Student: The target is the DUF7683 domain-containing protein, and the binder is a 75-residue minibinder.
Target sequence: MKYIIEVFEKESELVVFEVNLPEGSDSQLAQIMGWSVPQRGDEGYDLTTSQAAAIEALAGKQFYDSNHVFQLTCNVD
Starting binder sequence: MKIIKEVEIKNFKVVLVEIELKDEKGNDYESYKYRVFLDGEKVGFRPEKYVSEMDFDEVLEEFERIKNKVEKLAQ

In silico complex, binder last:
């Protein structure tokens, strides 16, 4: 499963930036997101501030700001 | 991967793509992705609702919503 953080500009709703999460992040993301079932590859989730902070720690990269919208996407290719 | 719908709006292209996923039992099922391109580059577009929670009529409605939003951006 490939996990990507998509960063959207609020006005245009276009993706302006993406963060690829490390391979093998499944169990850590399940804890952060509160998932009780495996992801299939067509899911997407808006991130709360708390979830974004935890994912920044997982990725080793700061990306959060209050001027954008952040979504975690699940992808199979 | 199969293109279901494709429209060009000036320098944008909006595509609905069918993909094959597997359920918990390993059975194949069809799902979908939206692609938006600007000058041939994939730019992505924020969905209002995720495909994992849509039926096919909703998938088509979301495509039209994205197309209409892109039409406004292209003006």
């Amino acid at each position: 499963m490939k996990y990507i953080i998509e960063v959207f500009e609020k006005e245009s709703e276009l993706v302006v930036f993406e963060v690829n999460l490390p391979e093998g992040s499944d169990s850590q993301l399940a804890q952060i997101m509160g998932w009780s079932v495996p992801q299939r590859g067509d899911e997407g989730y808006d991130l709360t501030t708390s979830q974004a902070a935890a994912i920044e720690a997982l990725a080793g990269k700061q990306f959060y700001d209050s001027n954008h919208v952040f979504q975690l996407t699940c992808n199979v290719d | 991967m199969k293109i279901i719908k494709e429209v060009e709006i000036k320098n944008f292209k909006v595509v609905l793509v069918e993909i094959e996923l597997k359920d918990e039992k390993g059975n194949d099922y069809e799902s979908y992705k939206y692609r938006v391109f600007l000058d041939g580059e994939k730019v992505g577009f924020r969905p209002e609702k995720y495909v994992s929670e849509m039926d096919f009529d909703e998938v088509l409605e979301e495509f039209e919503r994205i197309k209409n939003k892109v039409e406004k951006l292209a003006q």

Tutor: Every structure here, and the direction of every binding change, is a computational prediction that no measurement has confirmed.

Student: The starting design is the first incumbent. What does isoleucine in place of Phe45, in a binder loop, do?

Tutor: The mutation is predicted to be neutral, so the incumbent stays as it is. Phe45 packs against target Glu13 and Leu14. Ile45 keeps only Leu14, while the binder's Lys69 now packs against Glu13. Both side chains are greasy, which probably explains why the swap costs so little.

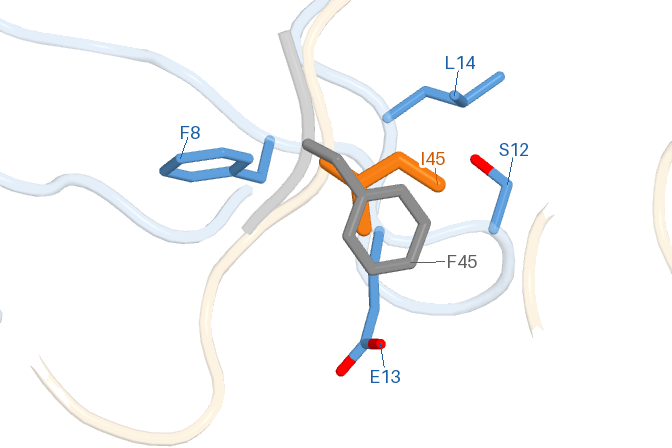
Isoleucine in place of Phe45, with the old side chain in gray, the new one in orange and target residues Phe8, Ser12, Glu13 and Leu14 in blue. Here and below, any dashes link polar atoms that lie close in one sampled model; the text goes by what most predictions agree on, which may be fewer bonds.

Student: Two positions along the same loop, what about valine in place of Pro47?

Tutor: This variant is a better predicted binder and becomes the incumbent. Pro47 sits near target Phe8 and Gln71 with little real contact, whereas the backbone of Val47 hydrogen-bonds to Gln71. Proline has no backbone N-H, so valine plausibly makes that bond easier to form. Nearby, the binder's Arg46 gains a salt bridge with target Glu13, and its Tyr50 also packs on Glu43 and Thr73. A backbone hydrogen bond between the binder's Val43 and target Val15 is lost.

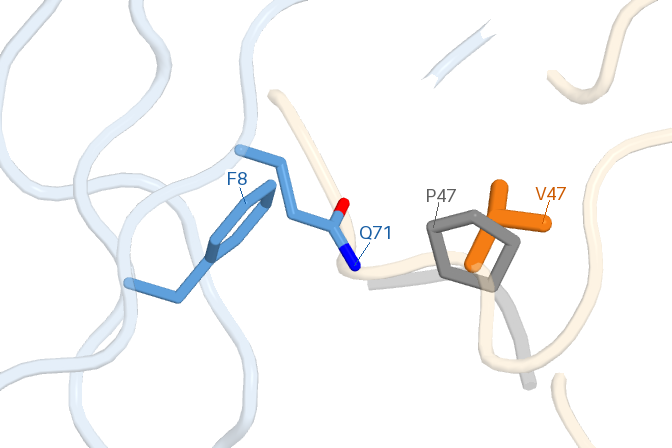
Valine in place of Pro47, shown with target residues Phe8 and Gln71.

Student: The next round has three mutations: asparagine in place of Phe45, tryptophan in place of Arg46, and threonine in place of Leu73 in the helix. How does it fare?

Tutor: Predicted affinity is much lower, and the incumbent stays. The modelled binder shifts on the target. Phe45 gives up its packing on target Glu13 and Leu14, and Asn45 only comes near Val15. Arg46 had packed on Phe8, Glu13 and Val69 and paired with Glu13; Trp46 holds nothing steadily. Thr73 also loses Leu73's packing on Ser12 and Leu14. Losing both greasy contacts and a positive charge probably hurts, but the round cannot divide the blame.

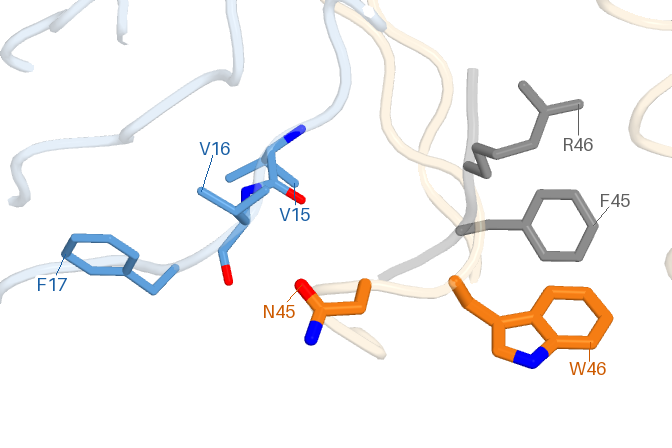
Asparagine in place of Phe45 and tryptophan in place of Arg46, with the old binder laid onto the new pose and target residues Val15, Val16 and Phe17 drawn.

Student: What if Arg46 changes alone, to glutamate?

Tutor: It underperforms badly in silico, and this time a single mutation is responsible. The incumbent is kept. Arg46 makes a salt bridge and a backbone hydrogen bond with target Glu13, besides packing on Phe8, Glu13 and Val69. With Glu46 the model adopts a different pose, and the new residue merely approaches Leu14. The likely reason is charge: glutamate would repel Glu13 where arginine attracts it.

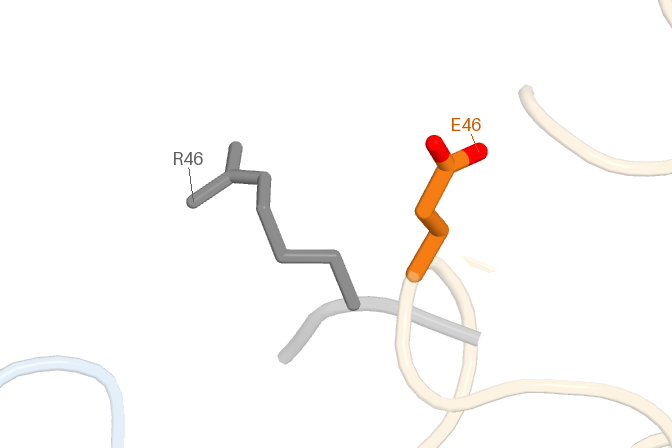
Glutamate in place of Arg46, with the old binder laid onto the new pose and no target residue close enough to be drawn.

Student: Now three loop mutations together: tyrosine in place of Glu24, phenylalanine in place of Tyr50, and threonine in place of Ser52. Better or worse?

Tutor: The trio outperforms the incumbent in silico and replaces it. Glu24 has no steady contact, while Tyr24 packs on target Pro38. Phe50 loses Tyr50's hydrogen bond to Gln71 and its packing on Glu43 and Thr73, but keeps Gly44 and Gln71 and adds Tyr45 and Asp46. Thr52 packs on Asp42 and Glu43, just as Ser52 did. The binder's Lys33 also gains hydrogen bonds to the backbone of Gly41 and Cys74. Extra aromatic packing may help, though no single mutation can claim the gain.

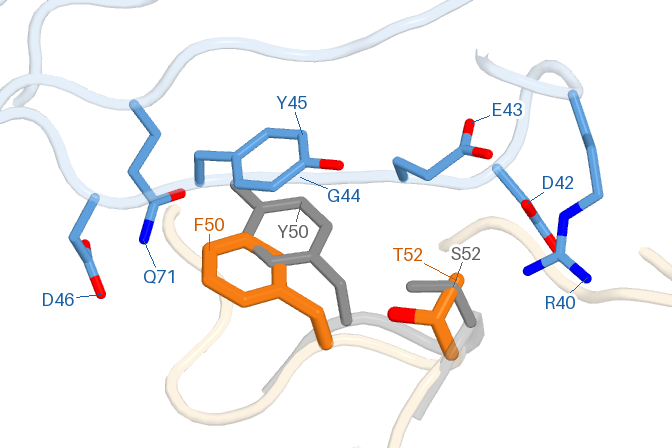
Phenylalanine in place of Tyr50 and threonine in place of Ser52, near target residues Arg40, Asp42, Glu43, Gly44, Tyr45, Asp46 and Gln71.

Student: Next come tyrosine in place of Leu21 on a strand, methionine in place of Phe45, and proline in place of Val51. What is the prediction?

Tutor: The combination is a poorer predicted binder, so the incumbent holds. Yet Tyr21 keeps Leu21's packing on target Gly41, Asp42 and Val76 and adds a hydrogen bond to the backbone of Gly41. Met45 retains Glu13 and Leu14, and Pro51, like Val51, only grazes Asp42. The binder's Tyr29 trades its hydrogen bonds to Arg40's side chain and Asp42 for one to Arg40's backbone, and Lys33 loses its bond to the backbone of Gly41. These mixed changes don't clearly explain the drop.

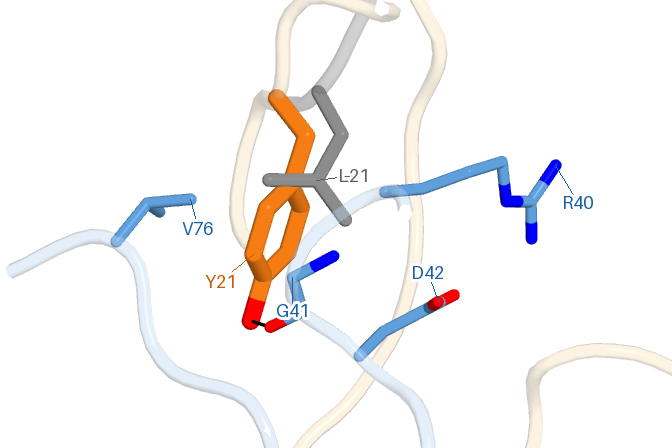
Tyrosine in place of Leu21, with target residues Arg40, Gly41, Asp42 and Val76.

Student: How about lysine in place of Leu21, together with glutamate in place of Lys69 in the helix?

Tutor: That pair is predicted to be strongly deleterious, and the incumbent remains. The binder shifts: Lys21 leaves the Gly41, Asp42 and Val76 patch and pairs with target Glu6 instead. Lys69 had a salt bridge with Glu13, but Glu69 has no steady contact. The binder's Tyr29 loses its bond to Arg40, and Lys33 its bonds to the backbone of Gly41 and Cys74. Placing a negative charge opposite Glu13 is a likely problem, though lysine at 21 may contribute as much.

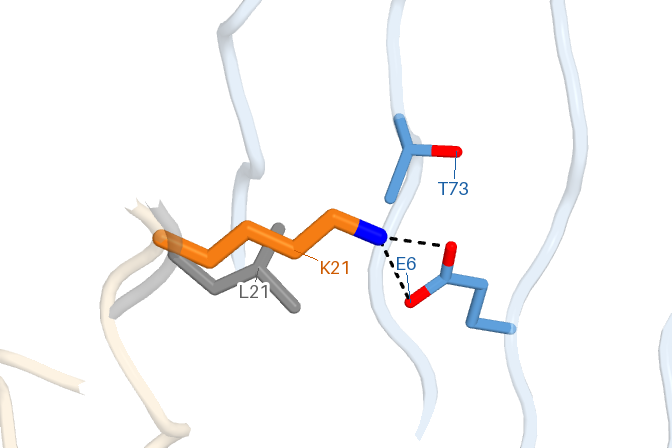
Lysine in place of Leu21, with the old binder laid onto the new pose and target residues Glu6 and Thr73 drawn.

Student: And if Leu21 alone becomes alanine?

Tutor: Predicted affinity is lower, though not drastically, and the incumbent is unchanged. Leu21 packs on target Gly41, Asp42 and Val76; Ala21 reaches none of them steadily. The binder's Lys33 also loses its hydrogen bonds to Asn75 and to the backbone of Gly41 and Cys74. Alanine is probably too small to fill leucine's place.

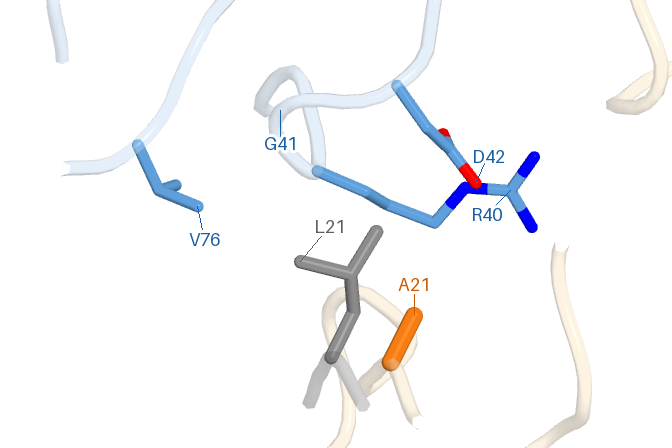
Alanine in place of Leu21, beside target residues Arg40, Gly41, Asp42 and Val76.

Student: Back in the loop, threonine replaces Val43 and isoleucine replaces Phe45. Does isoleucine still make no difference?

Tutor: Together they make a better predicted binder, which becomes the incumbent. Ile45 packs on target Glu13 and Leu14, as Phe45 did, and Thr43 stays only loosely near Val15. The visible gains lie elsewhere: the binder's Tyr24 now packs on Val37 and Arg40 and hydrogen-bonds to the backbone of Pro38. Lys69 loses its salt bridge with Glu13. The local contacts don't show why Tyr24 improves, and this round alone cannot separate the two mutations.

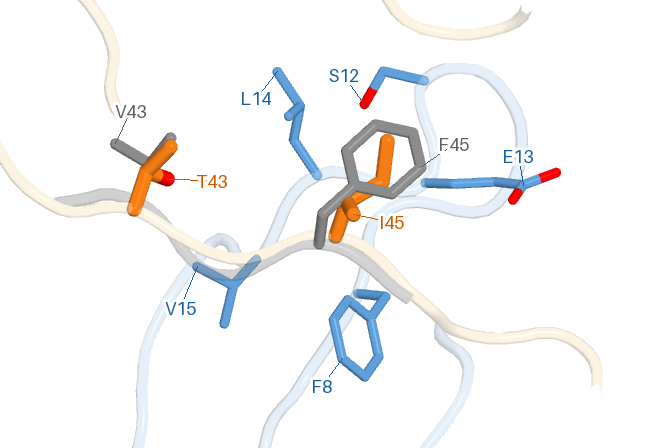
Threonine in place of Val43 and isoleucine in place of Phe45, with target residues Phe8, Ser12, Glu13, Leu14 and Val15.

Student: With Ile45 now in the incumbent, what happens when arginine replaces it and serine replaces Lys69?

Tutor: The double mutant is a far poorer predicted binder, and the incumbent stays. Ile45 packs on target Glu13 and Leu14, while Lys69 packs on Ser12 and Glu13 and hydrogen-bonds to the backbone of Glu11. The variant's modelled placement is too uncertain to read new contacts from. A charged side chain probably suits the greasy spot by Leu14 badly, but losing Lys69 could matter too.

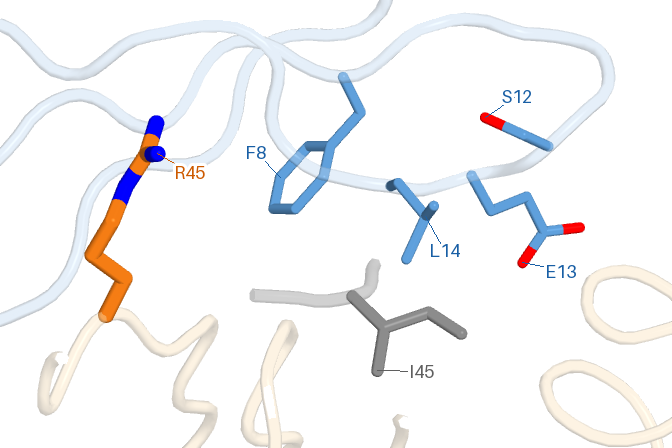
Arginine in place of Ile45, laid onto the earlier design's pose near target residues Phe8, Ser12, Glu13 and Leu14.

Student: These three look gentle: isoleucine in place of Leu21, glutamate in place of Asp23, and leucine in place of Ile45. Are they?

Tutor: Not according to the prediction: the trio underperforms by a wide margin, and the incumbent survives. Leu21 packs on target Gly41, Asp42 and Val76, Ile45 on Glu13 and Leu14, and Asp23 is only marginally near Arg40. No trustworthy pose shows what replaces those contacts. All three swaps preserve the general chemistry, so the size of the loss is unexplained.

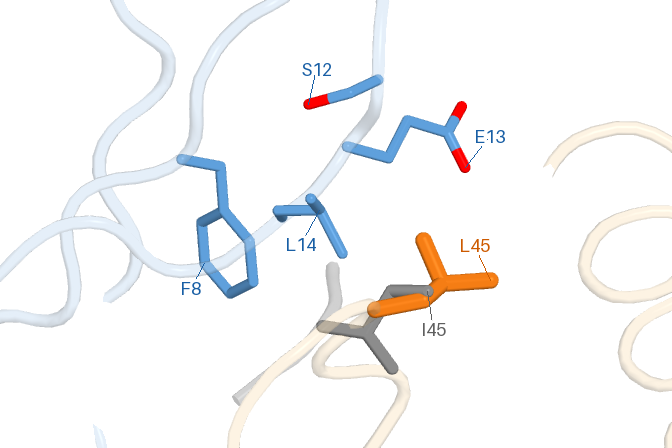
Leucine in place of Ile45, with target residues Phe8, Ser12, Glu13 and Leu14.

Student: What about arginine in place of Leu21 with asparagine in place of Ser31, on the neighbouring strand?

Tutor: Predicted affinity is far lower, and the incumbent is retained. Leu21 packs on target Gly41, Asp42 and Val76, while Ser31 packs on and hydrogen-bonds to Asp42. The new contacts can't be read reliably. Arginine's charge probably fits leucine's packing site poorly, but the asparagine may also do harm.

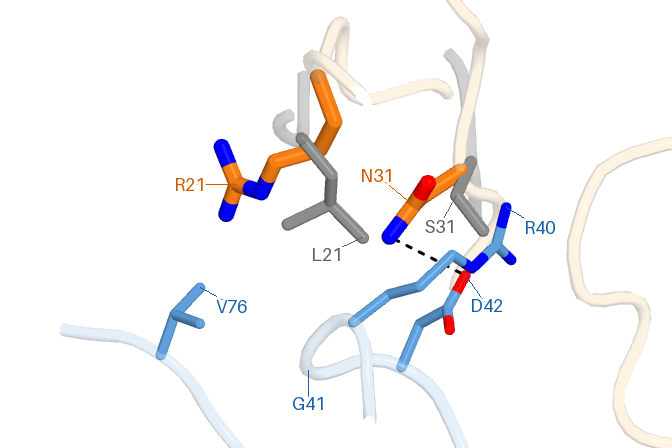
Arginine in place of Leu21 and asparagine in place of Ser31, around target residues Arg40, Gly41, Asp42 and Val76.

Student: Try leucine in place of Ile45, proline in place of Val47, and histidine in place of Val51.

Tutor: The set is predicted to be strongly deleterious, leaving the incumbent in place. Leu45 still packs on target Glu13 and Leu14. Pro47 packs on Gln71 but lacks Val47's backbone hydrogen bond to it, and His51 drops Val51's packing on Asp42. The binder's Tyr24 and Lys33 lose hydrogen bonds to the target backbone, at Pro38 for Tyr24 and at Gly41 and Cys74 for Lys33. New bonds from Thr43 to the backbone of Val15 and from Thr52 to Arg40, plus an Arg46 salt bridge with Asp46, don't compensate. Proline's missing N-H may be part of the cause.

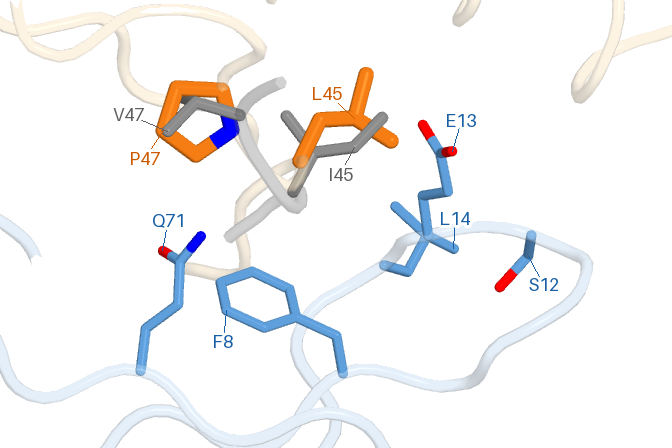
Leucine in place of Ile45 and proline in place of Val47, shown with target residues Phe8, Ser12, Glu13, Leu14 and Gln71.

Student: Next, tyrosine replaces Lys22, tryptophan replaces Tyr29, and asparagine replaces Thr52. Is more aromatic surface useful?

Tutor: Not in this combination, which is a much poorer predicted binder; the incumbent stands. Tyr29, on a strand, packs on and hydrogen-bonds to target Arg40 and Asp42. Thr52 packs on Asp42 and Glu43, and Lys22 barely approaches Arg40. The variant's pose is too uncertain to reveal new contacts. Tryptophan lacks tyrosine's hydroxyl, which may matter beside those polar residues, but the mutations aren't separated.

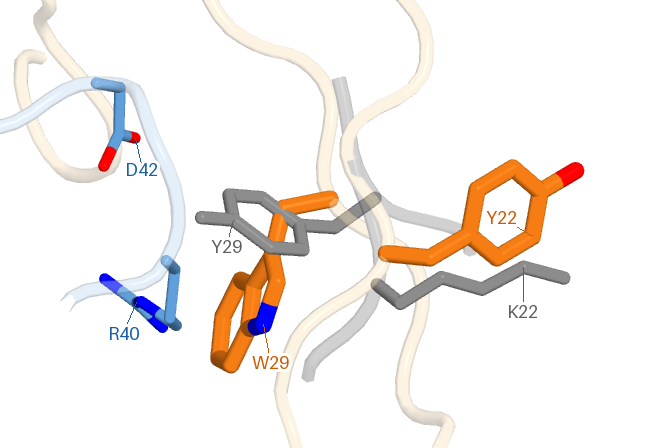
Tyrosine in place of Lys22 and tryptophan in place of Tyr29, laid onto the earlier design's pose near target residues Arg40 and Asp42.

Student: What if Thr43 goes back to valine while Ile45 stays?

Tutor: The reversal is a poorer predicted binder, so Thr43 stays in the incumbent. Neither side chain does much directly: Thr43 lies near target Val15, Val43 near Leu14. But the binder's Tyr24 loses its packing on Val37 and Pro38 and its hydrogen bond to the backbone of Pro38. With Ile45 present, then, threonine is favored at 43, although the contacts don't show how it influences Tyr24.

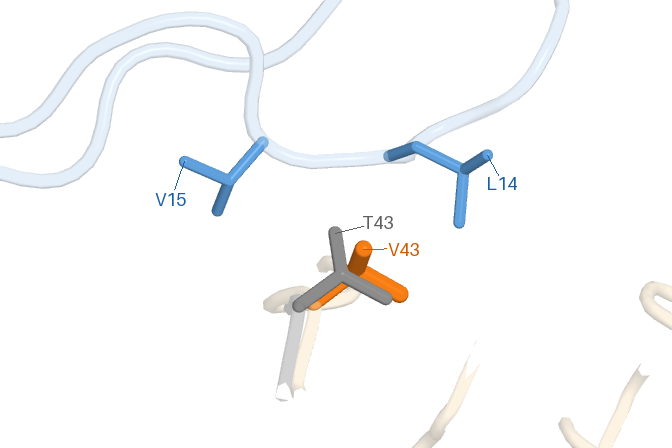
Valine in place of Thr43, with target residues Leu14 and Val15.

Student: And glutamate in place of Ile45, on its own?

Tutor: This single mutation sharply lowers predicted affinity, and the incumbent remains. Ile45 packs on target Glu13 and Leu14; the glutamate variant has no dependable modelled pose. Glutamate swaps a greasy side chain for a negative one near Glu13, a likely source of repulsion.

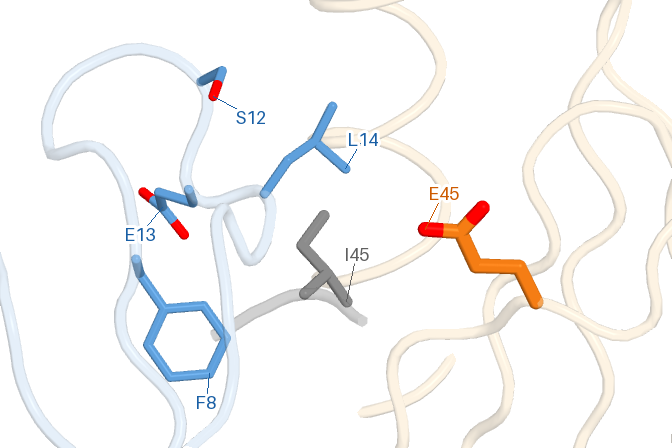
Glutamate in place of Ile45, laid onto the earlier design's pose near target residues Phe8, Ser12, Glu13 and Leu14.

Student: Now leucine in place of Lys42, glutamine in place of Val47, and serine in place of Thr52, all in loops. How do they do?

Tutor: They underperform heavily in silico, and the incumbent is kept. The binder shifts on the target. Val47's backbone hydrogen bond to Gln71 disappears, with Gln47 packing on Leu14 instead. Ser52 loses Thr52's contacts with Asp42 and Glu43, and Tyr24 loses Val37, Arg40 and its bond to the backbone of Pro38. Position 42 has no steady contact before or after. The shifted pose accounts for the lost contacts, but not for which mutation causes the shift.

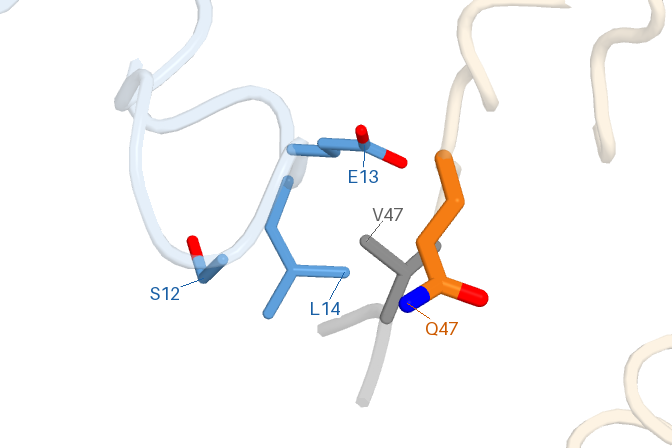
Glutamine in place of Val47, with the old binder laid onto the new pose and target residues Ser12, Glu13 and Leu14 drawn.

Student: What about tyrosine in place of Phe12 on a strand, tyrosine in place of Arg46, and proline in place of Arg65 in the helix?

Tutor: The trio is a far poorer predicted binder, and the incumbent stays. Phe12 packs on target Leu14. Arg46 packs on Phe8, Glu13 and Val69, and both it and Arg65 form salt bridges with Glu13. No reliable pose shows the replacements' contacts. Removing two positive charges that face Glu13 is a plausible cause, with the individual shares unknown.

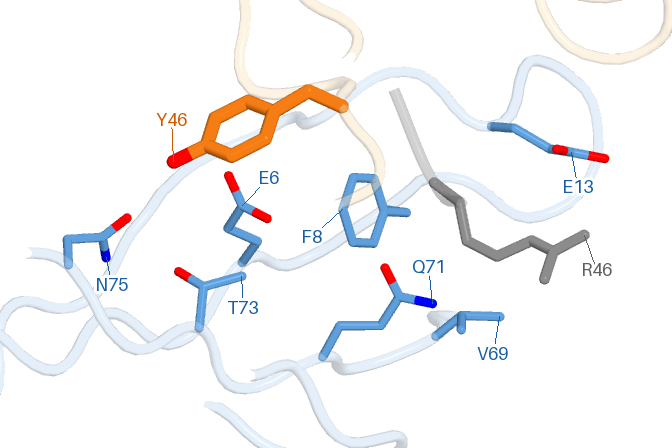
Tyrosine in place of Arg46, laid onto the earlier design's pose near target residues Glu6, Phe8, Glu13, Val69, Gln71, Thr73 and Asn75.

Student: Finally for the strand, asparagine replaces Tyr29 and glycine replaces Lys33, while tyrosine replaces Phe50 in the loop. What is predicted?

Tutor: A large loss of affinity, so the incumbent is not replaced. Asn29 barely reaches target Arg40, losing Tyr29's bonds to Arg40 and Asp42. Gly33 gives up Lys33's hydrogen bonds to Asn75 and to the backbone of Gly41 and Cys74; glycine has no side chain to make them, a likely part of the loss. Tyr50 hydrogen-bonds to Gln71 and packs on Glu43 and Gly44, but no longer on Tyr45 or Asp46.

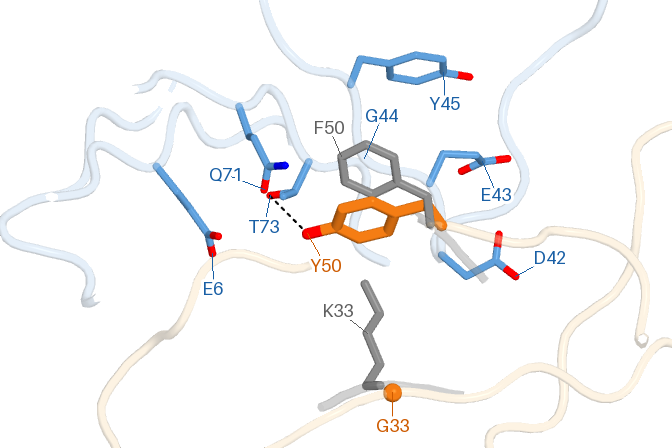
Tyrosine in place of Phe50 and glycine in place of Lys33, with target residues Glu6, Asp42, Glu43, Gly44, Tyr45, Gln71 and Thr73.

Student: Which design is the overall best?

Tutor: It is the incumbent formed when Thr43 and Ile45 came in, which also carries Tyr24, Val47, Phe50 and Thr52. It is a far better predicted binder than the starting design.
Final binder sequence: MKIIKEVEIKNFKVVLVEIELKDYKGNDYESYKYRVFLDGEKTGIRVEKFVTEMDFDEVLEEFERIKNKVEKLAQ

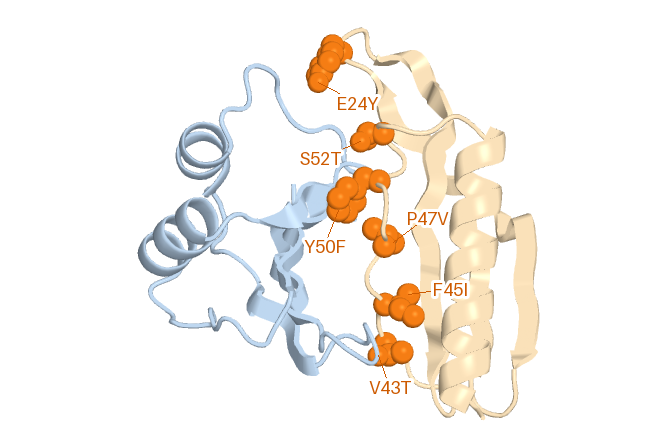
The whole final complex, with the target in pale blue, the binder in pale orange and the side chains that differ from the start as orange spheres.

Student: So what does this target want from a binder?

Tutor: The predictions favor positive charge facing target Glu13. Arg46 is the clearest case: glutamate there fails badly alone, and the rounds with tryptophan or tyrosine fail too. Lys69 and Arg65 also contact Glu13, but were changed only in company.

Beside Leu14, position 45 favors a greasy side chain. Phenylalanine and isoleucine score alike in the one direct comparison, while glutamate alone is strongly disfavored. Leucine and methionine keep the packing, but appear only in losing combinations.

At position 21, leucine suits the patch of Gly41, Asp42 and Val76. Alanine alone is worse, and every other replacement lost in combination, so avoid shrinking it and be wary of adding charge.

At 47, valine is favored over proline, with its backbone bonded to Gln71. At 43, threonine is favored over valine once Ile45 is present. Tyr24, Phe50 and Thr52 arrived together in a gain, so their separate worth is unknown, though Tyr24's contacts with Val37, Pro38 and Arg40 make it worth keeping.

Tyr29, Ser31 and Lys33 supply hydrogen bonds along the Arg40 to Asp42 stretch and at Cys74 and Asn75. Keeping their polar groups is sensible, but less certain, because none was tested alone.